Side-chain changes in a minibinder against a Massilia host attachment protein

The target was the host attachment protein from Massilia, possibly just one domain of it.

Target sequence: MREKRMQTTWVIAADSSRARIFELEQDTSHLLEIEDMVNPEGRQTEREIEANQQHDVEMFSKQLGHYIDKACVEHRFDALTVIAPPKFLGLIRENLSDQSRRAVQEEIPKDIAWFEGHQIEEYLKARPH

Starting minibinder sequence: GFEGKTDAEIIAILREALAKLVIYADQRGDEDTVQLTFRLANAARTPEQYLAAVNEVIRKIQQ

Predicted structure:
Amino acid sequence: MREKRMQTTWVIAADSSRARIFELEQDTSHLLEIEDMVNPEGRQTEREIEANQQHDVEMFSKQLGHYIDKACVEHRFDALTVIAPPKFLGLIRENLSDQSRRAVQEEIPKDIAWFEGHQIEEYLKARPH
Amino acid sequence: GFEGKTDAEIIAILREALAKLVIYADQRGDEDTVQLTFRLANAARTPEQYLAAVNEVIRKIQQ
Repeated sequence: MREKRMQTTWVIAADSSRARIFELEQDTSHLLEIEDMVNPEGRQTEREIEANQQHDVEMFSKQLGHYIDKACVEHRFDALTVIAPPKFLGLIRENLSDQSRRAVQEEIPKDIAWFEGHQIEEYLKARPH
Repeated sequence: GFEGKTDAEIIAILREALAKLVIYADQRGDEDTVQLTFRLANAARTPEQYLAAVNEVIRKIQQ
């Protein structure tokens, strides 16, 4: 009889200038930060991102996608929640492998990567059902 | 009171306040205020700009 694996969920809060990656602790629902990626050239409006004119933002989304894809192959998570502004969320999705995209259980189109970690936890707990 | 605090410390305090305002507005379905707050937080650089952002969001909520 095959035993069930424990499900590991990662929460990614990102925008064009920063990506925060957390592991969700199952017992407490506490977010344990495991990566903090900064893109200093990425402070841009959603309109600028929509125009697809900014190389630094595209390269950052590819960097994040590569990190996620590698972690997926290495079985570091079973499920993803991705929190990002709508246009950047689309860029992330475009740069994920099919395997990584299948692991995405929830997409939250909000710009909260600048929150403190405990406030990201608070936001996630406070959302309406 | 921000006496004795660096600009970075002041900005951190004001960003925490903006995040609380986002959570407050989002819980009430006030998407206009949520989007205003995101826009102001993204544009702000200095402590004075962050303080102005907090005050503007509070005024919007109190309308």

All structures and outcomes here reflect how a computer model saw the interface, and none was measured in a lab.

The first design combined E to Q at position 31 with A to N at position 41, both in the binder's second helix, and came out about level with the start in the prediction. E31 had formed a salt bridge with K110 in a target loop, and Q31 kept that partner through a hydrogen bond. N41 rested against the target's W114, as alanine had. Both contacts survived in some form, which may explain the tie. Neither change was kept.

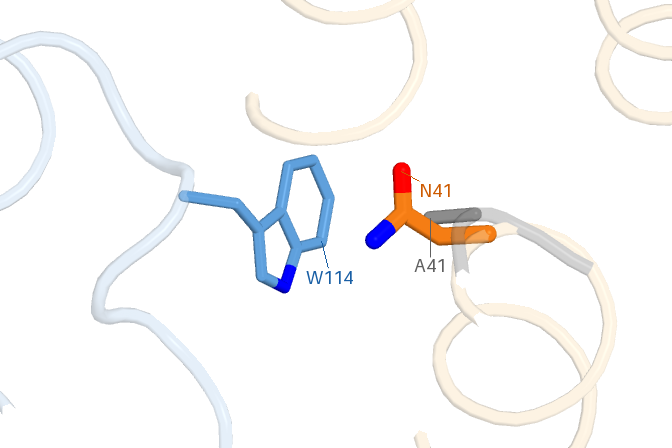
A to N at position 41 beside target W114, with the old side chain in gray, the new one in orange and target residues in blue. Each close-up shows one of several predicted models, with close polar atoms joined by dashes; the text goes by what most predictions agree on, which may be fewer bonds.

Changing E to M at position 31 was predicted to weaken binding greatly. The salt bridge to target K110 was gone, and the model could no longer place the binder reliably. Methionine can neither pair with lysine's charge nor accept hydrogen bonds as well as glutamine, so this position probably needed a polar oxygen.

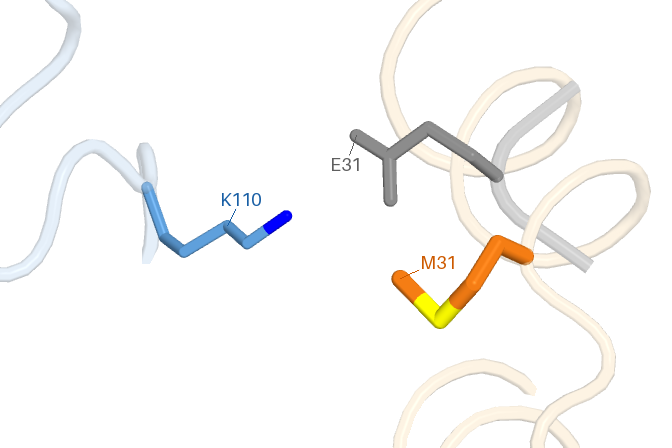
E to M at position 31, with target K110.

With L to I at position 18, in the first helix, the design was far inferior by the score. L18 had lain against target W114, whereas the isoleucine version had no dependable binding geometry. The two residues are equally large, but isoleucine branches nearer the backbone, which may have spoiled the fit against the ring.

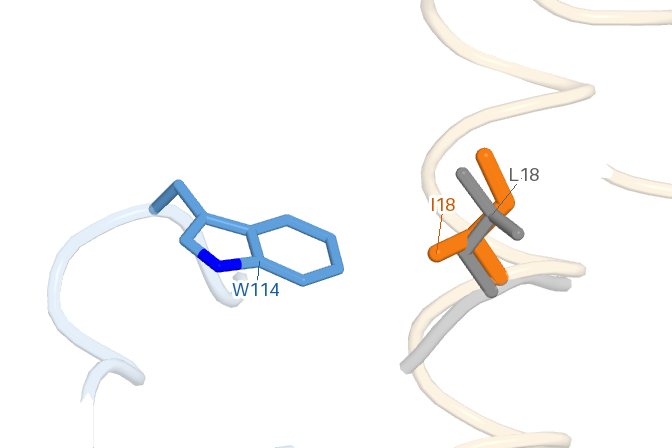
L to I at position 18, with target W114.

R to E at position 15, also in the first helix, was expected to hurt badly. The binder's R15 had sat near two positive target residues, R18 and R43, while touching target W114. Reversing the charge might have eased that repulsion, yet no convincing complex emerged. Perhaps arginine's long side chain on the tryptophan mattered more, though the contacts did not settle it.

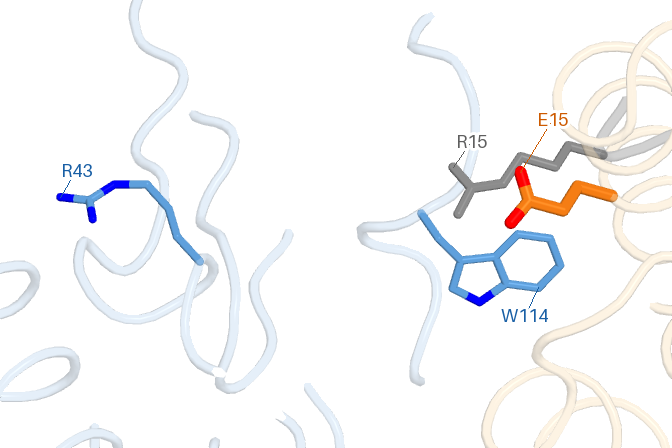
R to E at position 15, with target R43 and W114.

Next came V to I at position 22 in the first helix, which was predicted to strengthen binding. Valine had touched the target's neighboring aromatics W114 and F115, and isoleucine touched the same pair. Its extra carbon plausibly filled the space against those rings more completely. This became the best design so far, and I22 was carried forward.

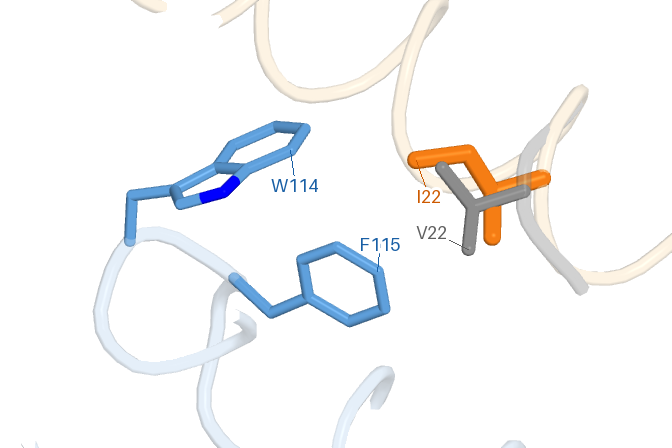
V to I at position 22, with target W114 and F115.

A to F at position 19, in the same helix, came out far behind the best design so far in the prediction. The small alanine had sat against target W114 and F115, and with phenylalanine the binder's placement became uncertain. With the rest of the interface as it stood, there may have been no room for a ring.

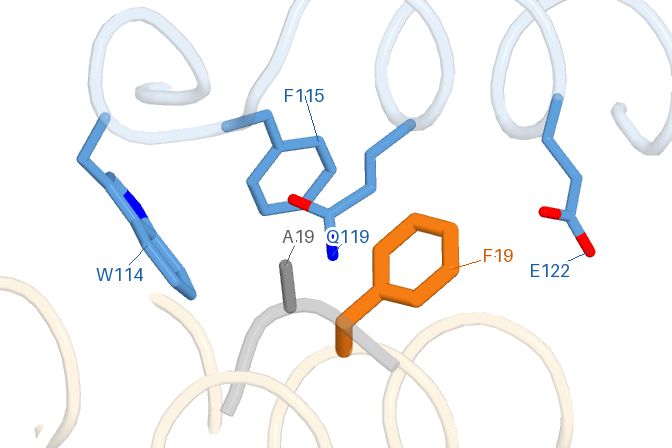
A to F at position 19, with target W114, F115, Q119 and E122.

Substituting E to Y at position 31 was predicted to destabilize the complex severely. Glutamate's salt bridge with target K110 disappeared, and tyrosine made no consistent contact with the target. Tyrosine does have an oxygen, but on a long, rigid ring that presumably could not present it to the lysine as glutamate or glutamine did.

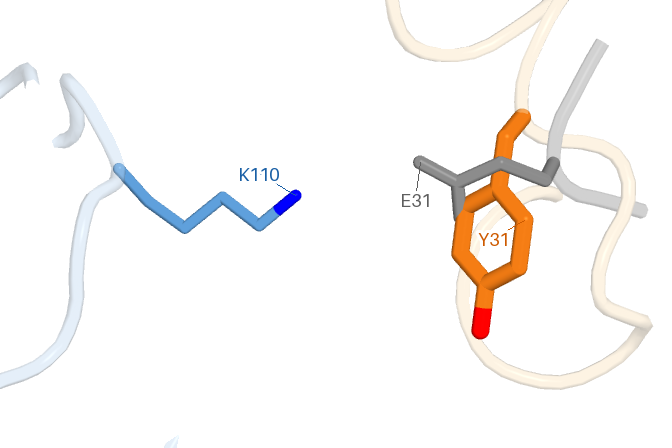
E to Y at position 31, with target K110.

Two first-helix changes, E to R at position 16 and I to F at position 23, together left the design far inferior by the score. E16 had made a backbone hydrogen bond with target Q119, and I23 had nestled among target F115, Q119, E122 and Y123. The variant had no trustworthy docked arrangement. The charge reversal, the bulky ring or both could have been responsible.

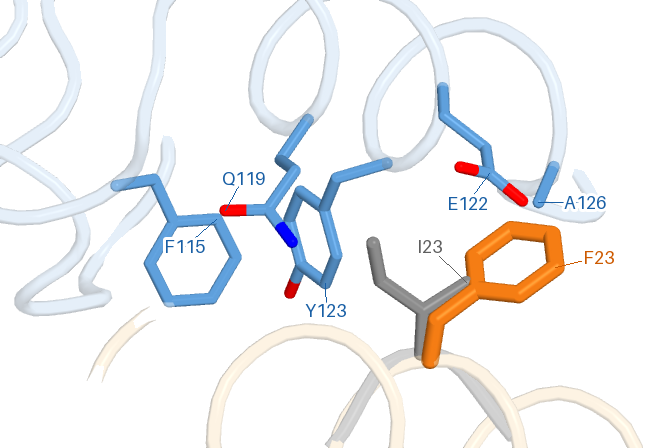
I to F at position 23, laid onto the earlier design's pose, with target F115, Q119, E122, Y123 and A126.

On its own, I to M at position 23 was expected to hurt a great deal. Isoleucine had bridged the target's loop residue F115 and its helix residues Q119, E122 and Y123, but with methionine the model did not settle on a complex. Since both are hydrophobic, isoleucine's compact, branched shape probably mattered too.

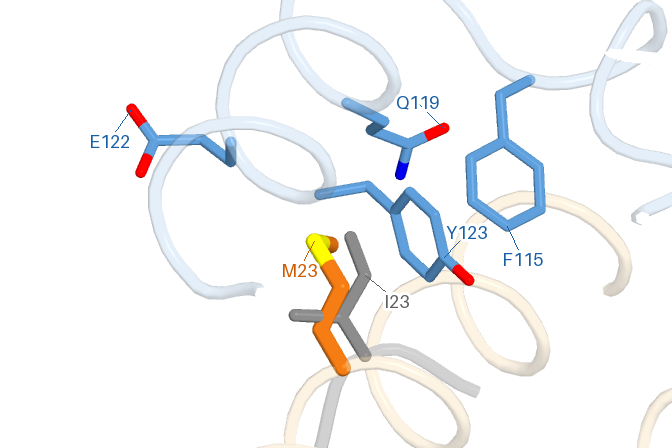
I to M at position 23, with target F115, Q119, E122 and Y123.

Pairing L to V at position 18 with A to I at position 41 was predicted to weaken binding sharply. The original residues had met target W114 from different binder helices, and no reliable binding mode remained after the swap. Valine shares the early branching of the isoleucine tried at position 18, while isoleucine may have crowded position 41, but the effects could not be separated.

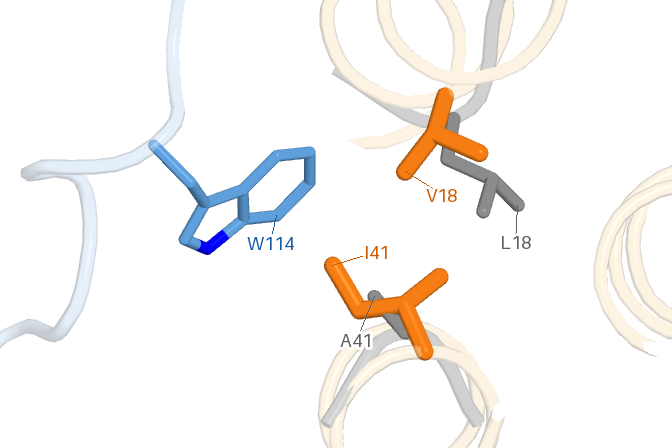
A to I at position 41 and L to V at position 18, laid onto the earlier design's pose, with target W114.

A to E at position 41 fell far behind in the prediction. Alanine's contact with target W114 gave way to a complex the model could not define with confidence. Neutral asparagine had been tolerated here in a paired change, so the likely trouble was glutamate's charge or extra length beside the ring.

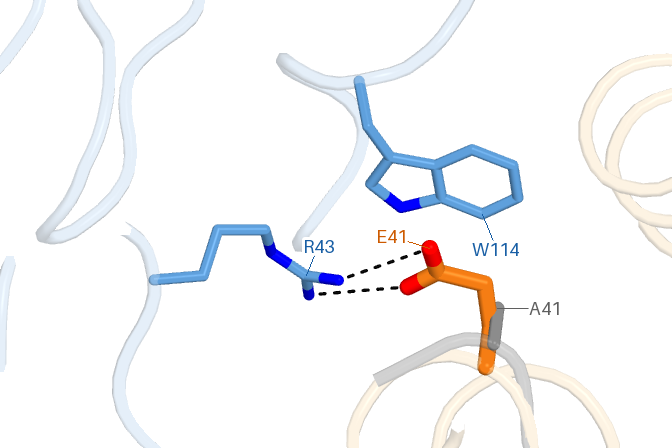
A to E at position 41, with target R43 and W114.

The change I to L at position 22 was predicted to be strongly destabilizing. I22 had fitted against target W114 and F115, while the leucine version found no clear seat on the target. The two are isomers, which suggests that side-chain shape counted here, although the contacts did not show what leucine lacked.

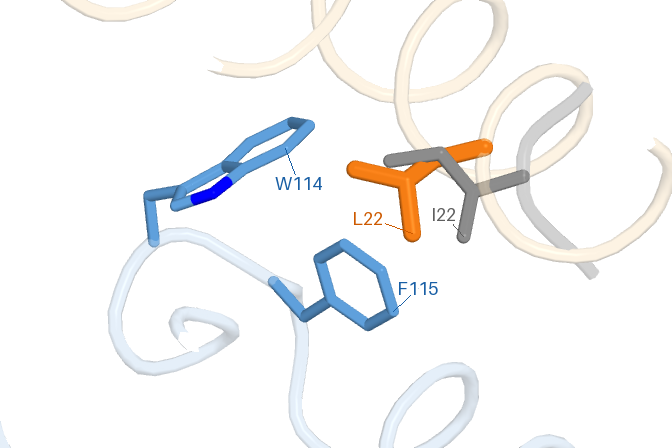
I to L at position 22, with target W114 and F115.

N to W at position 42, in the second helix, was much inferior by the score. Asparagine had only grazed target R43 and D111, yet tryptophan left the binder's position unresolved. A light contact evidently did not guarantee spare room, and a large ring may have been awkward among these charged neighbors.

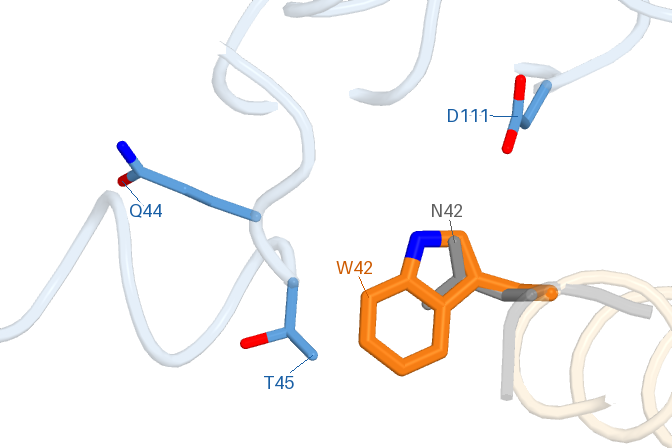
N to W at position 42, with target Q44, T45 and D111.

For I to T at position 23, the prediction was much weaker binding. Isoleucine's packing with target F115, Q119, E122 and Y123 was replaced by no credible arrangement. Threonine keeps the branching but is smaller and polar. Taken with methionine, this suggested that the site needed both isoleucine's shape and its hydrophobic bulk.

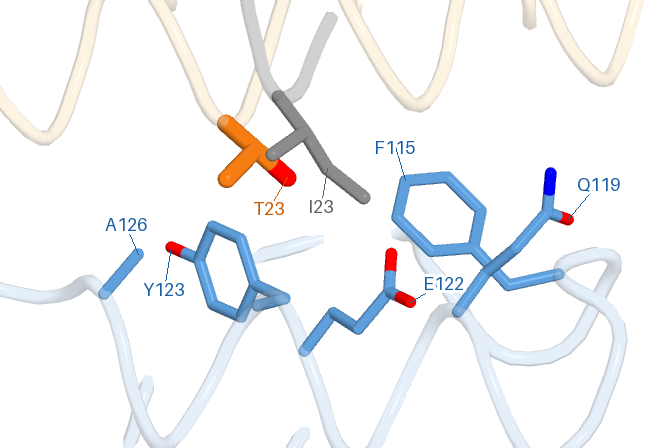
I to T at position 23, with target F115, Q119, E122, Y123 and A126.

A to F at position 19 together with F to S at position 38 came out ahead in the prediction. The binder shifted on the target. Where A19 had touched target W114 and F115, F19 lay against F115, Q119 and E122. In the second helix, F38 had leaned on target K110 and I112, whereas S38 sat against target D111 and hydrogen bonded to its backbone and to W114.

The shift reached other binder residues. R15 gained a salt bridge with target E116 and a hydrogen bond to the W114 backbone, E16 traded its backbone hydrogen bond with target Q119 for a side-chain one, and I23 lost touch with target F115 and Q119. Since F19 alone had fared so poorly, shrinking position 38 probably allowed a new orientation with room for the ring. S38 was never tried alone, so its own worth was unknown. Both changes were carried into the new best design so far.

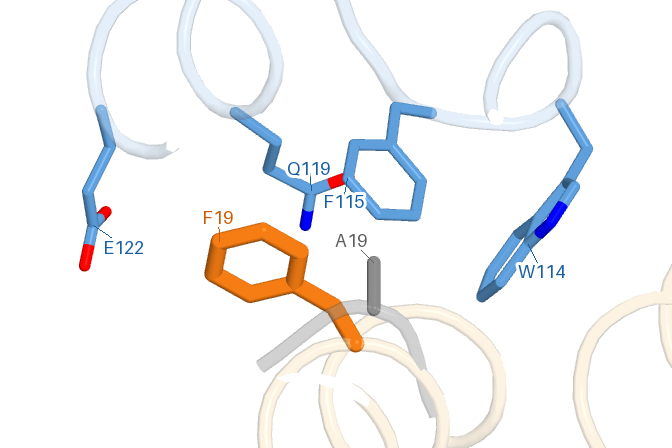
A to F at position 19, with target W114, F115, Q119 and E122.

On that background, I to Y at position 22 was expected to help. Tyrosine kept isoleucine's contacts with target W114 and F115 and also reached I112, while the binder's N42 picked up a hydrogen bond to D15 on a target strand. A broad, flat ring likely covered this hydrophobic patch better, perhaps using space opened by the loss of F38. Y22 was kept in the best design so far.

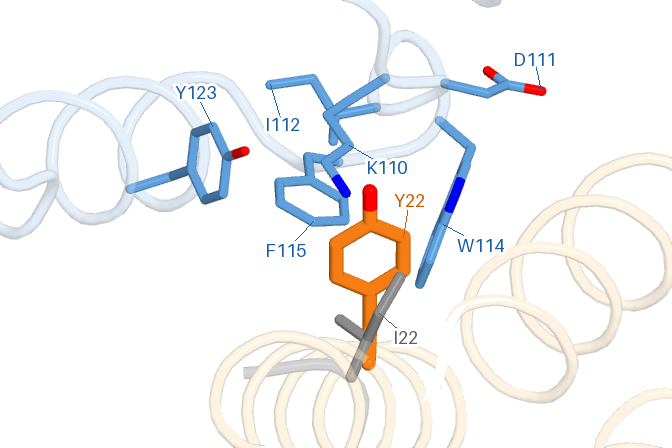
I to Y at position 22, with target K110, D111, I112, W114, F115 and Y123.

F to R at position 19 plus S to N at position 38 was predicted to weaken binding substantially. F19 had covered target F115, Q119 and E122. R19 instead touched W114 and F115, formed a salt bridge with E116, and hydrogen bonded to Q119 and the W114 backbone. N38 kept serine's contacts with target D111 and added a hydrogen bond to it, but lost the one to W114.

Elsewhere, the binder's Y22 gained a bond to the target's D111 backbone and R15 moved away from target R18, while binder T37 lost target W114 and binder N42 lost target D15. Polar contacts must repay the cost of shedding water, and the new ones may not have made up for what was lost. Neither change could be singled out.

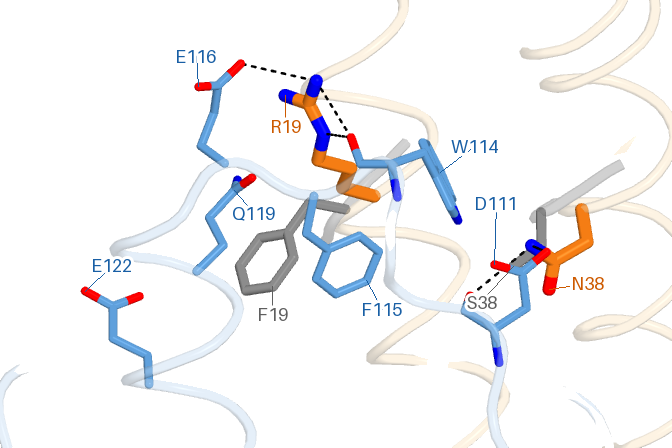
F to R at position 19 and S to N at position 38, with target D111, W114, F115, E116, Q119 and E122.

Y to K at position 22 put the design far behind in the prediction. Tyrosine had spanned target I112, W114 and F115, and with lysine the model lost any firm placement. A thin, charged side chain was probably a poor match for this nonpolar patch, especially with the target's positive K110 nearby.

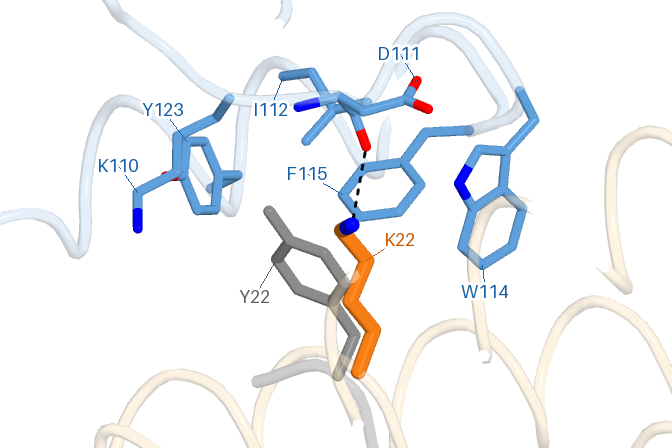
Y to K at position 22, with target K110, D111, I112, W114, F115 and Y123.

The best design overall carried A to F at position 19, V to Y at position 22 and F to S at position 38. It was far superior to the start by the score, with a confidently predicted interface.

Final sequence: GFEGKTDAEIIAILREALFKLYIYADQRGDEDTVQLTSRLANAARTPEQYLAAVNEVIRKIQQ

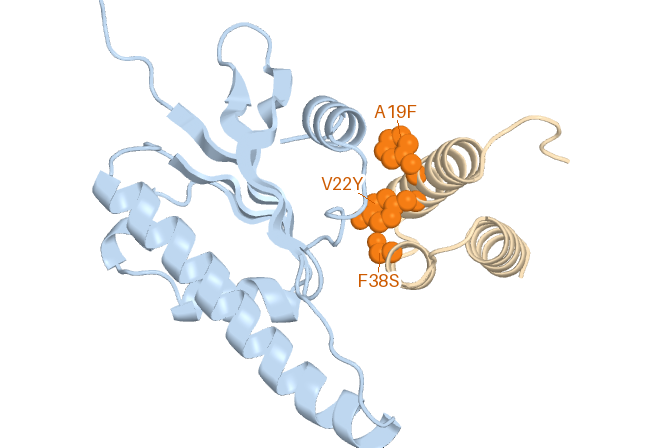
The whole final complex, with the target in pale blue, the binder in pale orange and the side chains that differ from the start as orange spheres.

Overall, the predictions favored a binder that enclosed the target's W114 and F115 with closely fitting side chains. On the binder, that meant leucine at 18, tyrosine at 22, threonine at 37 and alanine at 41, plus phenylalanine at 19 when accompanied by serine at 38. Isoleucine at 23 extended the packing to target Y123. Around this core, the favored polar contacts were binder D26 and E31 with target K110, binder R15 with target E116, binder E16 with target Q119, binder S38 with target D111 and W114, and binder N42 with target D15 and D111.

The predictions disfavored charged side chains at 22 and 41, glutamate at 15, methionine or tyrosine at 31, and tryptophan at 42. They also went against seemingly mild swaps at 18 and 23, leucine at 22, and a ring at 19 while F38 remained. Most of those were tried only before the binder shifted, and position 19 showed how much a preference could depend on the rest of the interface.